Q: What surface does the binder cover on this target, a VRR-NUC domain-containing protein from Mitsuokella?

Target: MNKLESYMERNLGMVLDEWGCLYLKFVSPGHAGVPDRMILTPGGHVVFVELKQEGKKLRPLQVYWQKTLRRRHFAAFVVSDKDSARKCLGYVNEVLRQEEDAVEKERLDRYDF

Starting minibinder: SMSAKETARKARRLSRKLSKDLKKFSRMKRNGERVSWKDKVELANKYFDIFFLIAEQLENNKDPEERKEFRKLQKELKKLAKMLKPVLR

Structure prediction before any mutation:
């Protein structure tokens, strides 16, 4: 992983950690090209992230896994620049907002007066 | 494309704006107010806008004096990160 990818990983991890997510390395021996990272939200959602230096293309197996995960209805992102970072963070943020709304609804339903 | 001088000016302007926002939200949190998820993502986006401006220059700019300026800006961004963390929490 080059310096920029390392720095980007650390800064993404800082934001996601403060939002209450787990930001974990994803390794599947025997499955080359799986995304570098998983984001696990407090409400049980999983978001896959491939970190890439701007201007670098995904390898064929990385493309395969992005498509395969999306076909299985998992969110999967490639983060390489400000626009792709905004898309990924925006998606995770919306999931977290929806999870918080769902928890608040459950609390209100428990207080039956 | 923007020159290094223009990029540094933009990074400083955005950093000053983010600093002002972080001071506002920090006061809100001290007062017991919640920071909305919309505001959390906007703060994170502004942080990353500055991050990518600086990182691009540190990766691609070979002029020692210009690189020194962007290392100083990176140091200021680290200060902003310290202010950002409790606001995102």

A: A mostly helical face, formed by target stretches Y7 to W19 and D81 to E100, where hydrophobic side chains lie among charged and polar ones. The binder lays its second helix across it, with its third alongside. All structures and outcomes here are computed, not measured.

Q: If N45Q+R89N were built, would it be predicted to outbind the starting design?

A: Probably not; it would fall far short. No reliable pose emerges. Binder N45 rests against target R86, while loop residue R89 pairs with target E18. Asparagine cannot keep that salt bridge, though the longer glutamine may also matter.

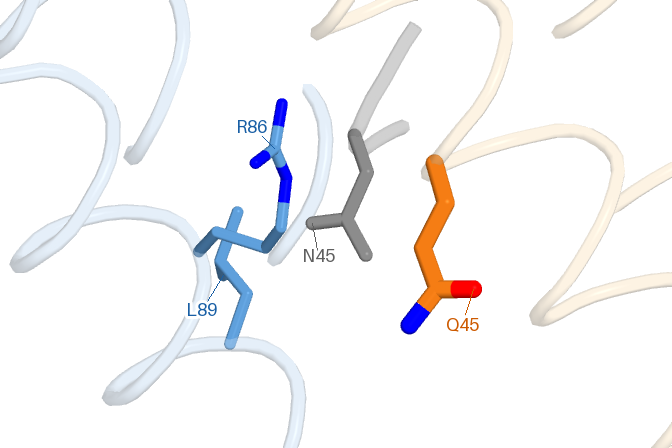
N45Q near target R86 and L89, with old side chains gray, new ones orange and target residues blue. Here and below, any dashes link polar atoms that lie close in one sampled model; only those that persist from model to model count as bonds in the text.

Q: Does Y47F+F51Y push predicted affinity up or down?

A: Sharply down, with no dependable pose. On the binder's second helix, Y47 loses the hydroxyl available for hydrogen bonding to target N11. F51 gains one where it meets target Y7, M8 and N11, perhaps burying it without a partner.

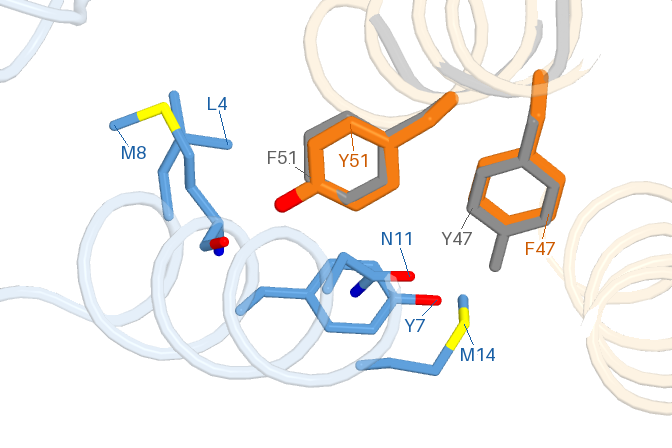
Y47F+F51Y overlaid on the earlier pose, near target Y7, M8, N11 and M14.

Q: Where do the predictions sort V41L+N45K: stronger binder, weaker binder or no change?

A: Stronger, and it becomes the working design. Binder V41 touches target W19 and N93; the longer leucine trades W19 for L89 and G90, plausibly fitting better. K45 still lies against target R86 despite their like charges. Neither mutation can be credited alone.

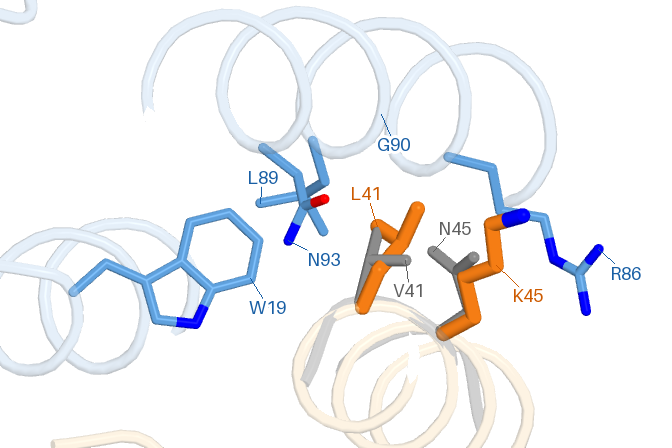
V41L+N45K among target W19, R86, L89, G90 and N93.

Q: Would W37Q+K40F be expected to beat that working design?

A: Probably not, by a wide margin. Its placement becomes uncertain. Binder W37 spreads over target W19, N93, L96 and R97 and hydrogen-bonds to E100, coverage that glutamine could hardly match. Binder K40, against target W19, also becomes a more rigid ring.

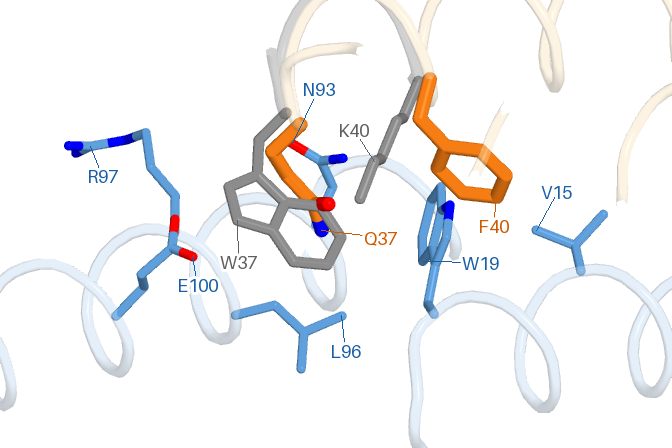
W37Q+K40F overlaid on the earlier pose, near target W19, N93, L96, R97 and E100.

Q: Which way does Y47F+F51L move modelled affinity?

A: Far down, without a trustworthy pose. Leucine offers less surface than binder F51 to target L4, Y7, M8 and N11. Both variants containing Y47F fare badly, which casts suspicion on the lost hydroxyl, but both also alter F51.

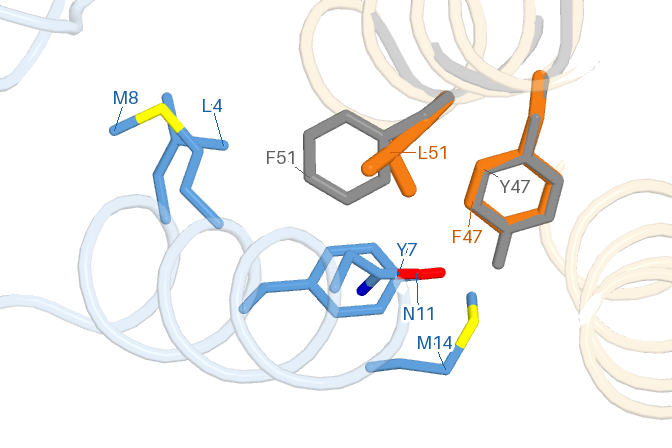
Y47F+F51L overlaid on the earlier pose, near target L4, Y7, M8, N11 and M14.

Q: Is D49E+R89E predicted to be stronger, weaker or unchanged?

A: Much weaker, and no clear pose forms. Binder D49 bridges to target R86, and glutamate keeps the charge but changes the reach. R89E turns the binder's partner for target E18 negative, so repulsion may replace attraction.

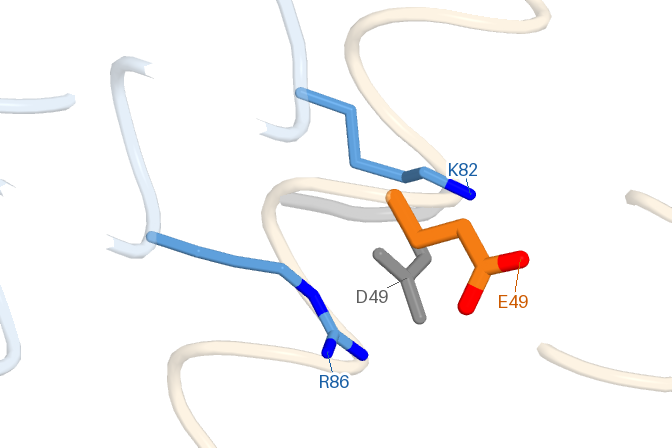
D49E overlaid on the earlier pose, beside target K82 and R86.

Q: Should we expect E59I+K78E to outbind the working design?

A: Most likely, yes, so both mutations carry forward. Binder E59 hydrogen-bonds to target loop residue Q53; isoleucine instead meets target L4, a natural hydrophobic pairing. Binder F48 also picks up target V15, and binder A55 picks up target Y7. Position 78, on the third helix, makes no lasting contact either way, although an indirect effect remains possible.

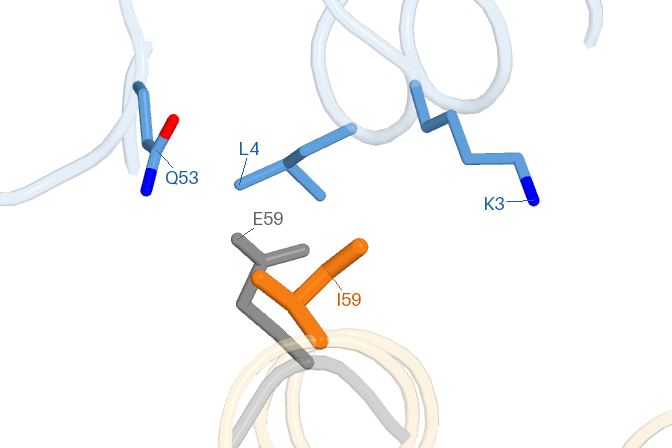
E59I near target K3, L4 and Q53.

Q: Does K85R+L88H raise or lower computed affinity?

A: It lowers it greatly. On the binder's third helix, K85 lies against target M14 and E18, and L88 against target V15. Arginine only grazes E18, and the more polar histidine finds no steady partner. Binder R89 also loses its bridge to target E18. New salt bridges elsewhere apparently cannot compensate.

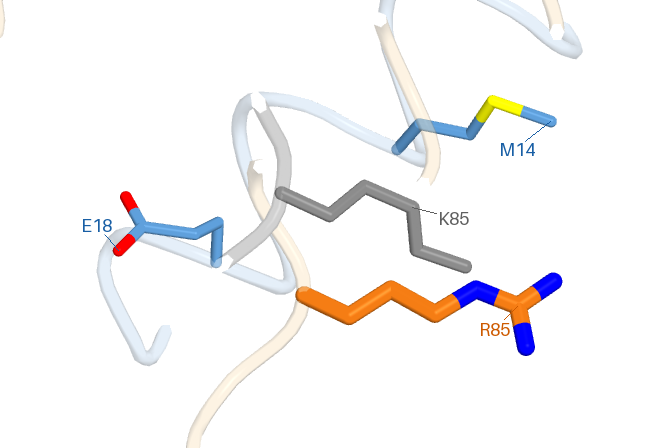
K85R beside target M14 and E18.

Q: Which predicted bin suits R34Y+L88Q: stronger, weaker or no change?

A: Weaker, by a lot. In a binder loop, R34's salt bridge to target E100 becomes a tyrosine hydrogen bond. Polar Q88 lets go of target V15, and binder Y47 leaves target M14. Lost charge pairing and lost hydrophobic cover could both contribute.

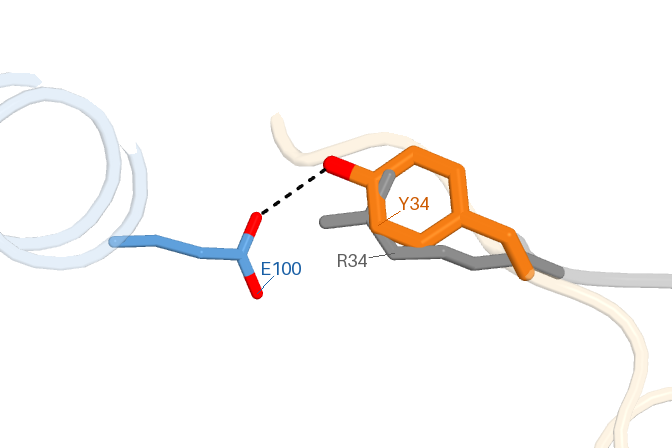
R34Y beside target E100.

Q: If built, would Y47G+A55P be predicted to surpass the working design?

A: Probably not; it would trail badly, lacking a credible pose. Glycine removes the binder ring that meets target N11 and M14, and proline replaces the alanine against target Y7. Both tend to destabilize helices, so the binder's second helix itself may suffer.

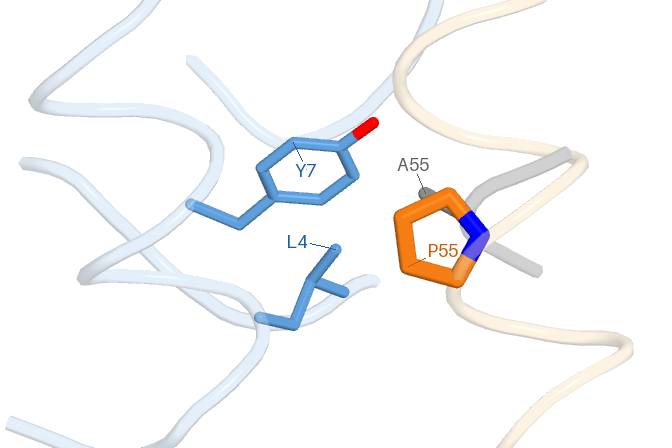
A55P overlaid on the earlier pose, near target L4 and Y7.

Q: What is your prediction for W37E+F48W, affinity up or down?

A: Steeply down, with the pose unresolved. Glutamate removes the binder's broad W37 ring and brings negative charge toward target E100. Binder F48 nestles among target N11, L12, V15 and L89, where tryptophan may be too bulky.

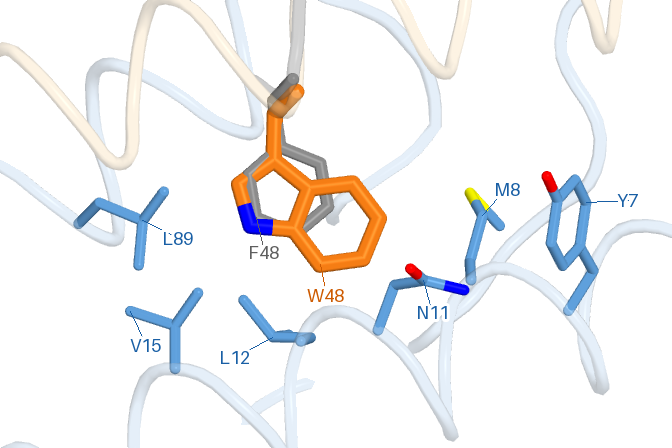
F48W overlaid on the earlier pose, among target residues including N11, L12, V15 and L89.

Q: How do the predictions class W37V+F48K: stronger, weaker or level?

A: Far weaker, again without a convincing pose. Valine is hydrophobic but probably too small to span binder W37's patch, while lysine puts a charge into F48's largely nonpolar site.

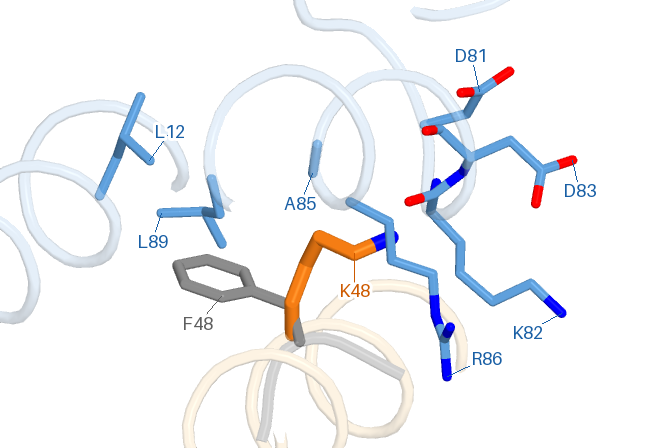
F48K overlaid on the earlier pose, near target L12, A85, R86 and L89.

Q: Would A44E+F51L be expected to bind better than the working design?

A: Probably not; it would be far behind, with no settled placement. Binder A44 sits against target V15, where a larger, charged group seems ill suited. F51L again removes the binder's ring from target Y7, M8 and N11.

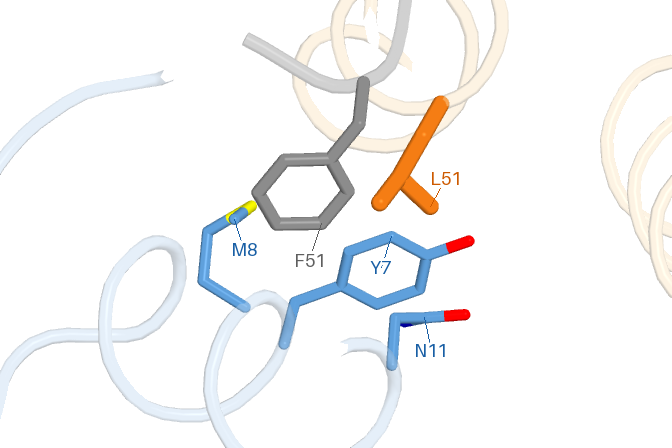
F51L near target Y7, M8 and N11.

Q: Does K45D+Q74R shift predicted affinity up or down?

A: Neither direction, it seems, so the working design stays. Binder D45 replaces a like-charge encounter with a salt bridge to target R86, but binder D49 switches its bridge from there to target K82. On the binder's third helix, R74 still touches target Y7 but loses glutamine's hydrogen bond. Gains and losses may cancel.

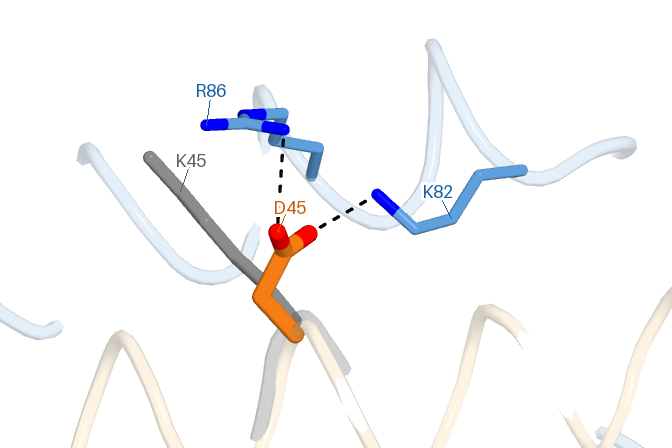
K45D near target K82 and R86.

Q: Sort L41I+L88H by predicted binding: stronger, weaker or no change.

A: Much weaker, with no reliable pose. Isoleucine branches closer to the backbone and may fit target L89, G90 and N93 less well than binder L41. Histidine again displaces the binder leucine covering target V15, so L41I need not be responsible.

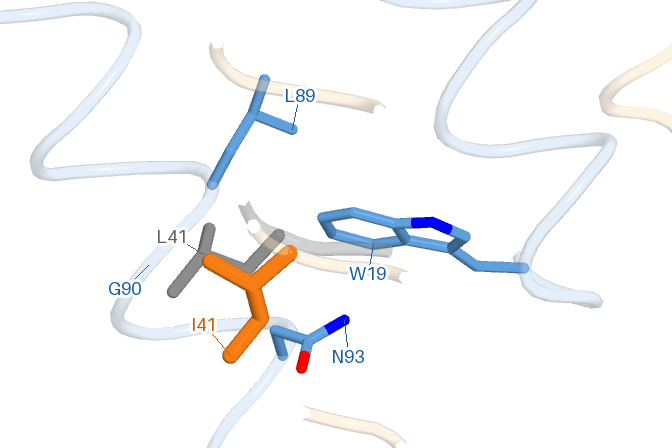
L41I near target W19, L89, G90 and N93.

Q: Would K85I+L88E be predicted to beat the working design?

A: Probably not; it would fall well short. Binder I85 loses target M14 and only brushes E18, with no positive charge to complement it. Binder E88 leaves target V15 and just skims G20. As in the other variants at 88, a more polar residue seems a poor substitute for leucine.

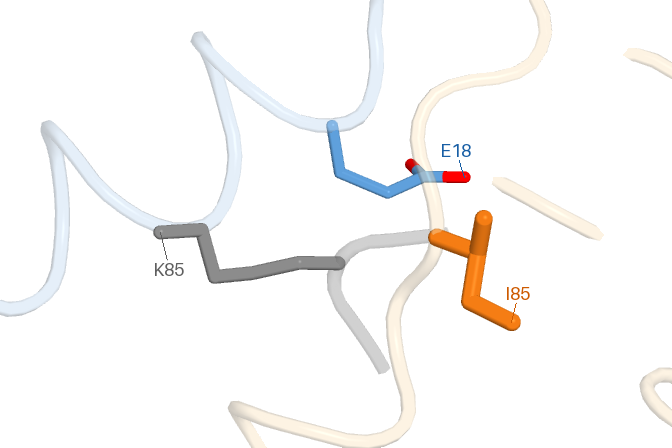
K85I beside target E18, with the old binder overlaid on the new pose.

Q: Which design comes out best overall?

A: The one carrying V41L+N45K+E59I+K78E, predicted to bind far better than the start, with a confidently modelled interface.

Final design: SMSAKETARKARRLSRKLSKDLKKFSRMKRNGERVSWKDKLELAKKYFDIFFLIAEQLINNKDPEERKEFRKLQKELEKLAKMLKPVLR

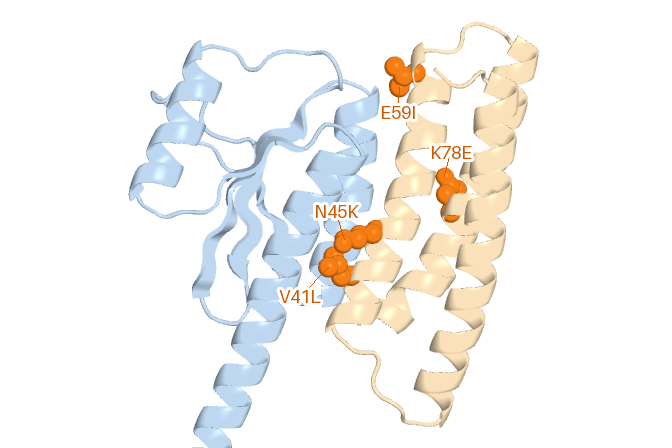
The final complex, with the target pale blue, the binder pale orange and side chains changed from the start as orange spheres.

Q: What does this target want from a binder?

A: The predictions favor a hydrophobic stripe along the binder's second helix: broad W37 over target W19 and L96, L41 by target L89, small A44 against target V15, aromatic F48, F51 and F52 around target M8 and L12, and I59 on target L4. Binder Y47 supplies a ring and a hydrogen bond at target N11, while L88 adds cover for target V15.

Around the stripe, they favor complementary charges: binder R34 for target E100, D49 for target R86, and K85 and R89 for target E18. Binder position 45 appears to tolerate either charge.

They disfavor shrinking the aromatics, enlarging or charging binder positions 44 and 48, making 88 polar, removing the positive charge at 89, and putting glycine or proline in the second helix. Because the mutations come in pairs, each single-residue preference remains an inference.